# Reading an antibody interface on a hemerythrin-like protein

The surface this antibody covers is mostly helical, with glutamates and lysines set among tyrosines and small or hydrophobic side chains. It belongs to a hemerythrin-like metal-binding protein from Thermoanaerobacter. Every complex described here is a computer model, and every binding outcome is a prediction drawn from those models.

Target sequence: MKWTESLSVGNDYIDEQHKEWIRRINDLLEAYNQKRGKEKVGEAMEFVKEYTVTHFGAEQELMKKYKYPEYEIHKQIHDNFIKEVNELDEKIKKEGPTLTNLMTVNRTLVDWVLNHISKVDKKLGEYIKSQM

Starting antibody variable domains: VH: EVQLQQSGTVLARPGASVKMSCKASGYKFTYSYMHWVKQRPGQGLEWIGTINAYLGTASYNQKFKGKAKLTAVTSASTAYMEVSSLTNEDSAVYYCTRQRKLSLPAGDYWGQGTSVTVSS VL: DVLMTQTPLSLPVSLGDQASISCRSSQSLVNQFGFLLLEWYLQKPGQSPKLLIYKASKRFSGVPDRFSGSGSGTDFTLKISRVEAEDLGVYYCFQSLNGFTFGGGTKLEIK

Here is the predicted structure of the unmutated complex.
Amino acid sequence: MKWTESLSVGNDYIDEQHKEWIRRINDLLEAYNQKRGKEKVGEAMEFVKEYTVTHFGAEQELMKKYKYPEYEIHKQIHDNFIKEVNELDEKIKKEGPTLTNLMTVNRTLVDWVLNHISKVDKKLGEYIKSQM
Amino acid sequence: EVQLQQSGTVLARPGASVKMSCKASGYKFTYSYMHWVKQRPGQGLEWIGTINAYLGTASYNQKFKGKAKLTAVTSASTAYMEVSSLTNEDSAVYYCTRQRKLSLPAGDYWGQGTSVTVSS
Amino acid sequence: DVLMTQTPLSLPVSLGDQASISCRSSQSLVNQFGFLLLEWYLQKPGQSPKLLIYKASKRFSGVPDRFSGSGSGTDFTLKISRVEAEDLGVYYCFQSLNGFTFGGGTKLEIK
């Protein structure tokens, strides 16, 4: 995954967090590509999960500050993603890094995160800008 | 090197207010949180509240709502706490401590403390 | 609010002893991803508190390996395998899952 300005949501606070989130997901993909094994892939997944909590928490504080009308819908999207990530992590812990769970990583993390940033978070960014 | 430099000792009368500061250096102040902690003489640590340095929004222990007010000035890399309507129960050392991110420890660096004494 | 209960309140030891400090929370401290949001701090006499352990069991940078943390859900333990003079002071547990709460403290002291 590579940061490009097309991923910007128009808010530096959120954009910096998205850059860090992408970096941690790339570390996970790199651990797969280097075949570092179950332990190292698990550690990389822990860093992704850790930052997901940080980012979602900070983003929800921002939504509360600006009384974002779609807060509950956006939070539900976050909660559903957390559930999917937990299911993926359980598979990695049980089976180790496999081609099948790498395909799930690409769908659940890579594709989901890019789509969430470009559609859902961009809408939040536009709303915040309108309130300034 | 990370440093949190707190303002000096305060001697105050009952009913007054005190505003103390916590100046941060050696890290990016804006994208972090600052916690404030109270410790009365011979007593334990008590969390007062937390400010998001970027957003300027604060959350408080319910016990301190209306008693403490947290603010931050990002251009000065400084967090402030004002304690109002002082009584003897407010005589304490007050600490600031930083949290870089919500997923990281809440207190990896601490200020040296500000001693407040309220005399009758 | 999450209540944090530490035992014992005071723990007299001889240098070289093993020490064990308990912390109990009124609610589970496991977050949505399974992290335990419990920390341990040491406050030496006349000093600010210093972080020892985070996520219940991870030693902070520069903390000696004679300190270890463990626990699950609501029950947590800090162990010191061989107490040294520099370990004396008051130990606090701290939760950050739902608001922020310190335990009441445990004083580690000689005899």

Binder residues carry HC for heavy chain or LC for light chain, and residues without a prefix are the target's. Numbering runs sequentially along each chain. Each candidate is built on, and compared with, the best design so far, called the incumbent.

## 1. HC S103G, LC Q32N and LC F33I

HC S103 touches E50 and hydrogen-bonds to T54. LC Q32 rests against I82, LC F33 spreads over K49, T52, V53, I82, V85 and N86, and their backbones bond to N86 and K49, respectively. Do these three mutations improve or worsen predicted binding?

They improve it, and the candidate becomes the incumbent. HC G103 only grazes E50 and T54. Both LC backbone bonds survive, but LC N32 leaves I82, and LC I33 lies against just K49 and V53. Smaller side chains may let the loops settle more comfortably, though no single mutation can be credited.

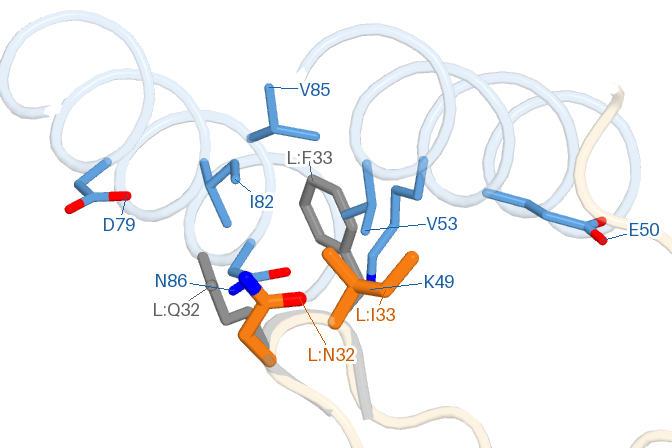
LC F33I and LC Q32N near K49, V53, I82 and N86, with old side chains gray, new ones orange and target residues blue. In every panel, a dashed line is a polar contact in that particular model; some don't hold up in repeat predictions, and the text doesn't count them.

## 2. HC Y33T, HC Y54L and LC F35I

HC Y33 lies against E61 and hydrogen-bonds to it, HC Y54 touches Y13, and LC F35 covers E46 and E50. What does replacing all three rings do to predicted affinity?

It lowers it. HC L54 still meets Y13, but HC T33 has no lasting contact and LC I35 reaches only E50. HC T57 picks up a bond to E61, yet the shorter side chains probably cover too little surface.

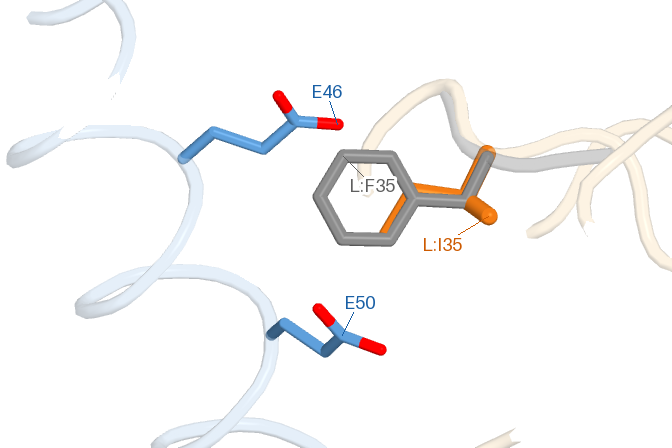
LC F35I beside E46 and E50.

## 3. HC K101L

In the incumbent, HC K101 hydrogen-bonds to Y13. If it becomes leucine, which way would modeled binding move?

Sharply upward, and this candidate takes over. HC L101 nestles among Y13, Q17, T54 and A58. That uncharged patch likely suits a hydrophobic side chain better than a lysine, whose charge is costly to shield from water.

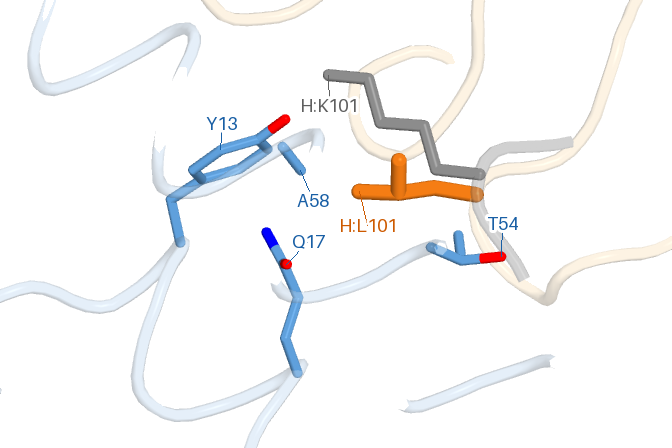
HC K101L among Y13, Q17, T54 and A58.

## 4. HC Y33K, HC G103H and LC F35H

HC Y33 bonds to E61, HC G103 skims E50 and T54, and LC F35 rests on E46 and E50. Does this set help or hurt predicted binding?

It hurts, so the incumbent stays. HC K33 forms a salt bridge with E61, LC H35 bonds to E46 while touching E50, and HC H103 just brushes R24. Elsewhere, HC N52 loses its bond to Y13 and HC L101 leaves Q17. The new polar pairings may not repay that disturbance.

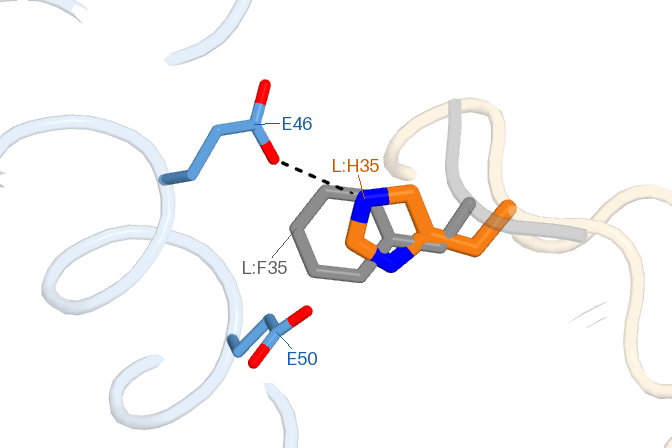
LC F35H beside E46 and E50.

## 5. HC N52D

HC N52 hydrogen-bonds to both Y13 and E61. What happens to expected affinity with aspartate here?

It falls steeply, and the model cannot place the antibody with confidence. Asparagine's amide can donate a hydrogen bond to glutamate. Aspartate has nearly the same shape but normally cannot, and its negative charge would probably repel E61.

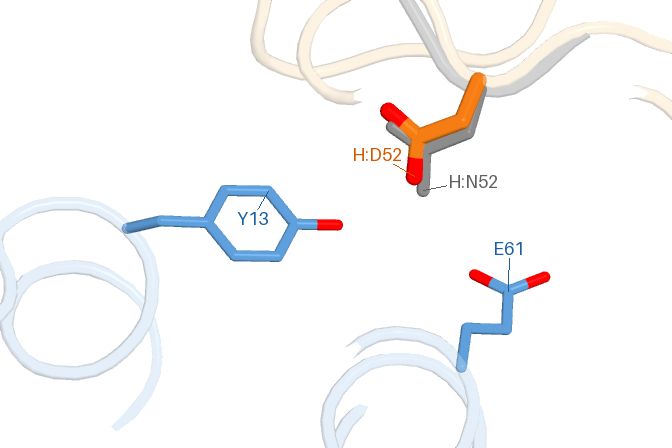
HC N52D near Y13 and E61, with the variant overlaid on the earlier design's pose.

## 6. HC A106Y

HC A106 makes no persistent contact with the target. If the incumbent acquires tyrosine here, where would predicted binding go?

Upward, giving a new incumbent. HC Y106 also stays clear of the target, but HC L102 gains contact with Q17, Y51 and T54 while giving up a backbone bond to R24. The tyrosine may act indirectly, by shifting their shared loop, CDR-H3.

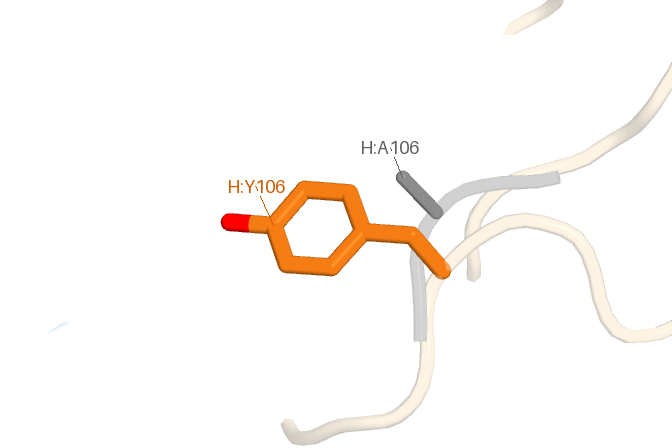
HC A106Y, with no target residue near enough to draw.

## 7. HC Y31E, LC N32P and LC F35D

HC Y31 lies along E16, Q17 and E20, the backbone of LC N32 bonds to N86, and LC F35 covers E46 and E50. Is predicted binding better or worse with these mutations?

Much worse. LC P32 keeps the backbone bond, but HC E31 sits close to E16 and LC D35 close to E46. HC L102 also slips off Q17, T54 and H55. Repulsion between like charges is a plausible cause, though the mutations' separate effects are unknown.

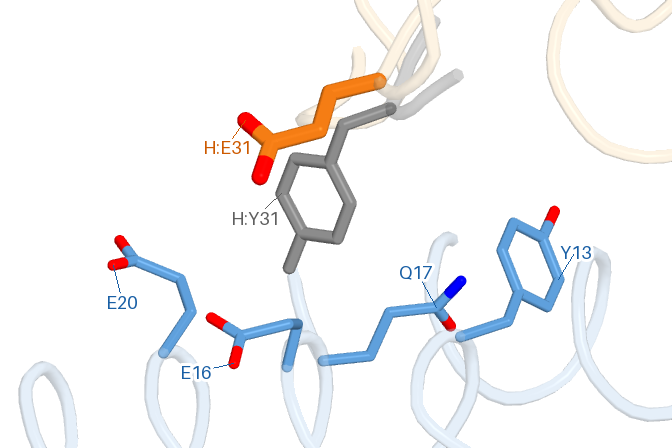
HC Y31E near Y13, E16, Q17 and E20.

## 8. HC P105V

HC P105 has no stable contact with the target. What does valine do to computed affinity?

It raises it, and the mutation is carried forward. HC V105 does not engage the target either, so the contacts offer no explanation. Removing proline's backbone constraint might let CDR-H3 adopt a more favorable shape.

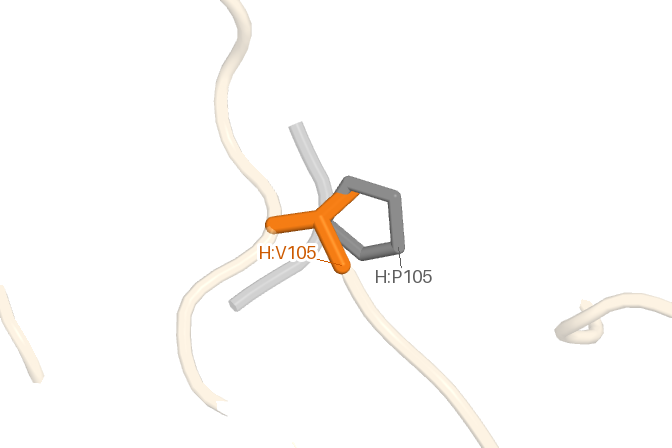
HC P105V, with no target residue within drawing range.

## 9. HC Y31K

HC Y31 now touches Y13 and E16 and bonds to the backbone of D12. With lysine in its place, which way would predicted binding move?

Probably nowhere, and the incumbent is retained. HC K31 trades those contacts for a salt bridge with E20. The exchange seems roughly even, perhaps because water weakens exposed charge pairs.

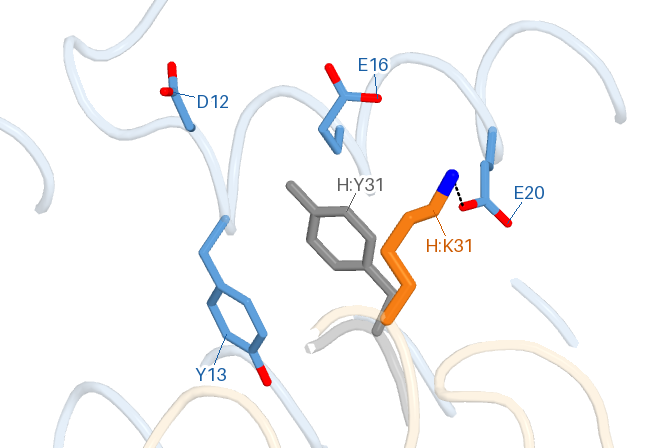
HC Y31K near D12, Y13, E16 and E20.

## 10. HC L55I

HC L55 sits against E61, L62 and K65, and its backbone bonds to K65. Does isoleucine improve or worsen modeled binding?

Neither; it looks neutral, so leucine stays. HC I55 preserves all these contacts, while HC Y54 gains L62 and HC T57 loses K65. This spot appears to accept either hydrophobic shape.

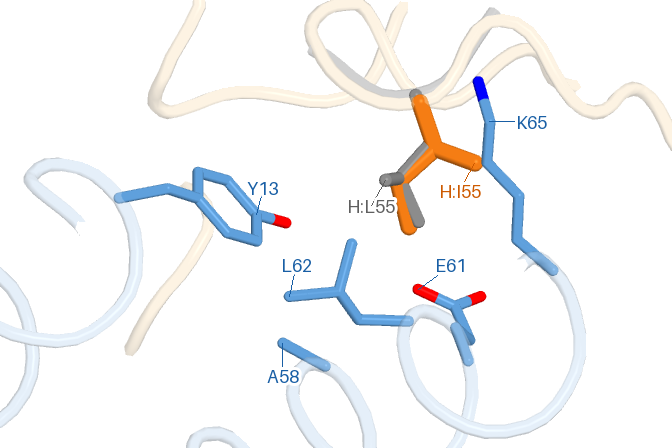
HC L55I near E61, L62 and K65.

## 11. LC F35R

LC F35 rests on E46 and E50. What does arginine do to predicted affinity?

It lowers it greatly. LC R35 makes a salt bridge with E50 but leaves E46. Meanwhile, HC L102 loses T54 and H55, and HC G103 loses a backbone bond to T54. The phenyl ring may cover the glutamates' carbon stems and help keep CDR-H3 seated, a role that an opposite charge apparently cannot fill.

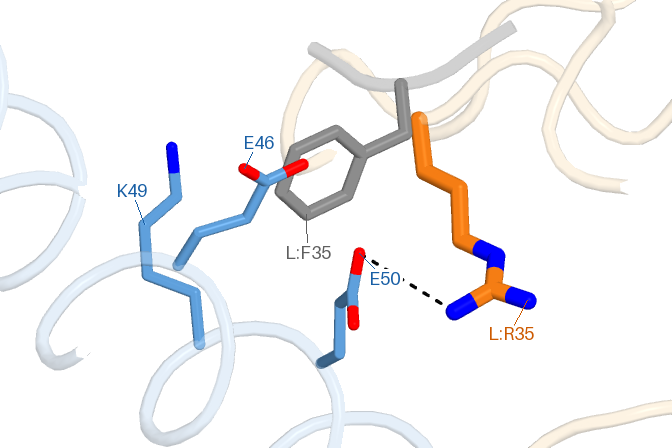
LC F35R near E46, K49 and E50.

## 12. HC L55Q, HC T57W and HC L101M

HC L55 meets E61, L62 and K65, HC T57 touches K65, and HC L101 contacts Y13, Q17 and A58. If all three change, where would expected binding go?

Far downward. No reliable pose emerges, so there are no new contacts to read. Glutamine's polarity, tryptophan's bulk or methionine's flexibility could each contribute, and this candidate cannot separate them.

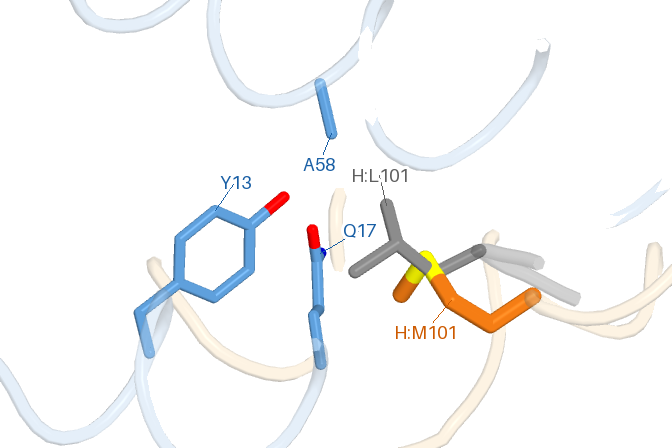
HC L101M near Y13, Q17 and A58.

## 13. HC L101F

HC L101 lies against Y13, Q17 and A58. Does phenylalanine strengthen or weaken predicted binding?

Neither, and the incumbent stands. HC F101 keeps Y13 and Q17 but not A58. Nearby, HC L55 gains contact with Y13 as HC Y31 loses it. The patch seems to tolerate a larger hydrophobic group without rewarding it.

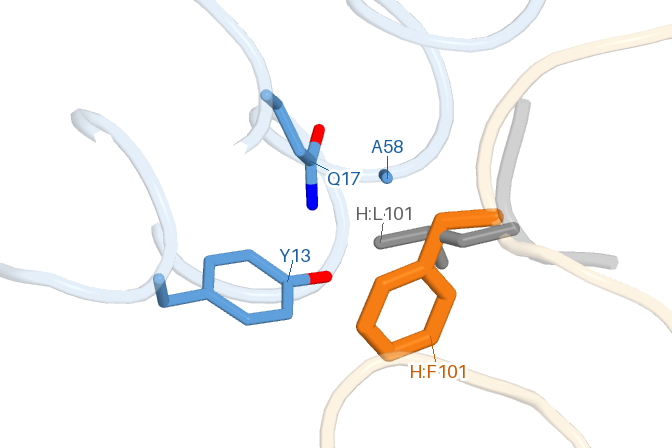
HC L101F near Y13, Q17 and A58.

## 14. HC Y33M, HC Y54F and HC R100S

HC Y33 bonds to E61, HC Y54 leans on Y13, and HC R100 only grazes Y51. What do these mutations do to modeled affinity?

They reduce it substantially. HC F54 still touches Y13, but neither HC M33 nor HC S100 holds a contact. HC T57 bonds to E61, while HC L101 loses Q17 and A58 and HC L102 loses Q17. Both the missing tyrosine bond and a displaced CDR-H3 may contribute.

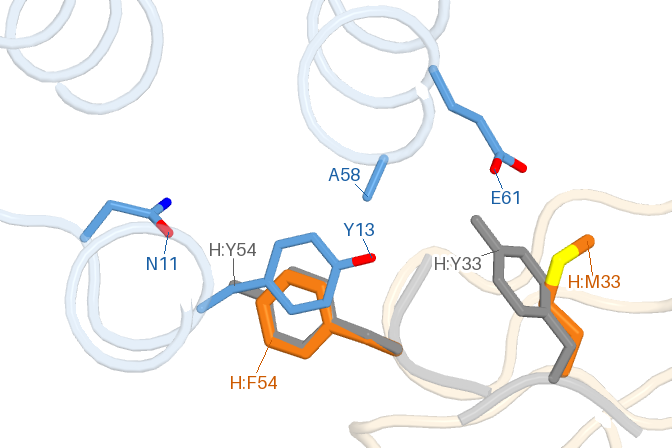
HC Y54F and HC Y33M near N11, Y13, A58 and E61.

## 15. HC L102E

HC L102 sits among Q17, E20, Y51, T54 and H55. With glutamate here, which direction would predicted binding take?

Downward. HC E102 keeps only Y51 from that group and adds a backbone bond to R24. HC G103 loses its bond to T54, and LC K55 its salt bridge with E46. A carboxylate probably fits poorly in this partly aromatic site bordered by E20.

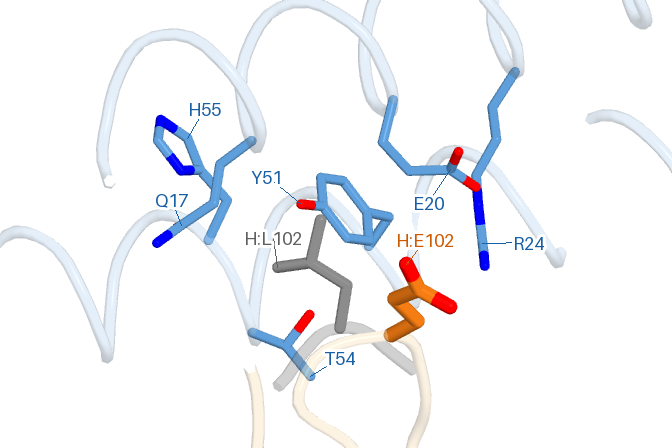
HC L102E among Q17, E20, R24, Y51, T54 and H55.

## 16. HC Y33L, HC L101A and HC L104I

HC Y33 bonds to E61, HC L101 contacts Y13, Q17 and A58, and HC L104 touches E50. Do these mutations improve or worsen computed binding?

They worsen it considerably. HC I104 stays on E50 and adds a backbone bond, but HC L33 has no lasting contact and HC A101 scarcely reaches T54. The lost E61 bond and the vacated patch beside Y13 are the likely costs.

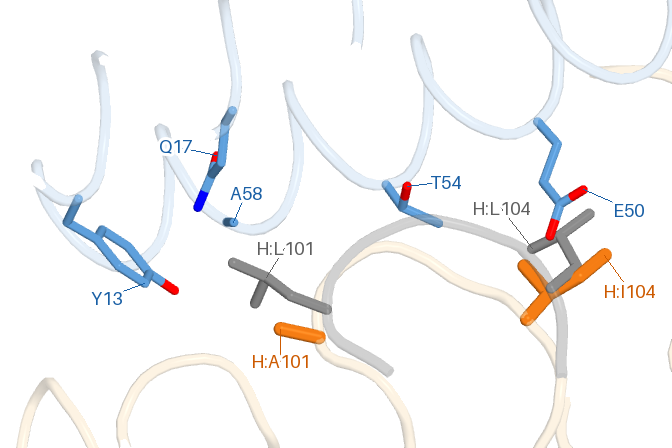
HC L101A and HC L104I near Y13, Q17, E50, T54 and A58.

## The resulting design

The best design overall is candidate 8, carrying HC K101L, HC S103G, HC P105V, HC A106Y, LC Q32N and LC F33I. Its modeled interface is confident, and it is predicted to bind far better than the starting antibody.

Final sequences: VH: EVQLQQSGTVLARPGASVKMSCKASGYKFTYSYMHWVKQRPGQGLEWIGTINAYLGTASYNQKFKGKAKLTAVTSASTAYMEVSSLTNEDSAVYYCTRQRLLGLVYGDYWGQGTSVTVSS VL: DVLMTQTPLSLPVSLGDQASISCRSSQSLVNNIGFLLLEWYLQKPGQSPKLLIYKASKRFSGVPDRFSGSGSGTDFTLKISRVEAEDLGVYYCFQSLNGFTFGGGTKLEIK

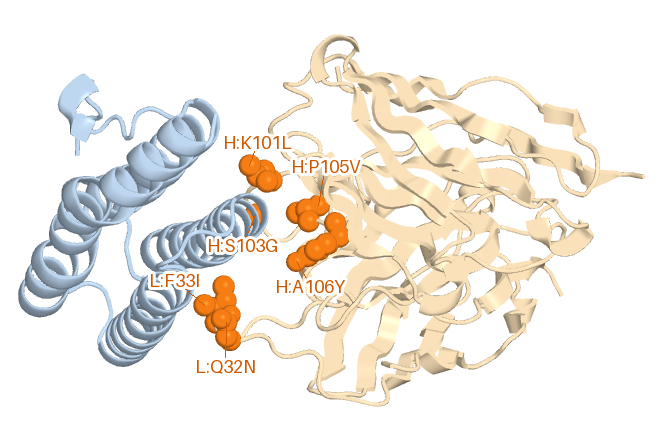
The whole final complex, with the target pale blue, the binder pale orange and side chains that differ from the start as orange spheres.

## What this target wants

The predictions favor hydrophobic side chains in CDR-H3: leucine or phenylalanine at HC 101 against Y13 and Q17, and leucine at HC 102 against Y51, T54 and H55. Behind them, HC V105 and HC Y106 help without touching the target. Smaller residues at HC 103, LC 32 and LC 33 are favored as a group.

Around E61, the models prefer the neutral hydrogen-bond donor HC N52, with leucine or isoleucine at HC 55. HC Y33 also looks worth keeping, although it is only ever replaced alongside other mutations. Over E46 and E50, LC F35 fares better than every alternative tried, with only arginine tested alone. LC K55 and LC K58 supply salt bridges there in the final model, while HC 31 accepts tyrosine or lysine.

The predictions argue against acidic residues near the target's glutamates, against lysine at HC 101, and against giving up a well-seated ring merely to gain a salt bridge.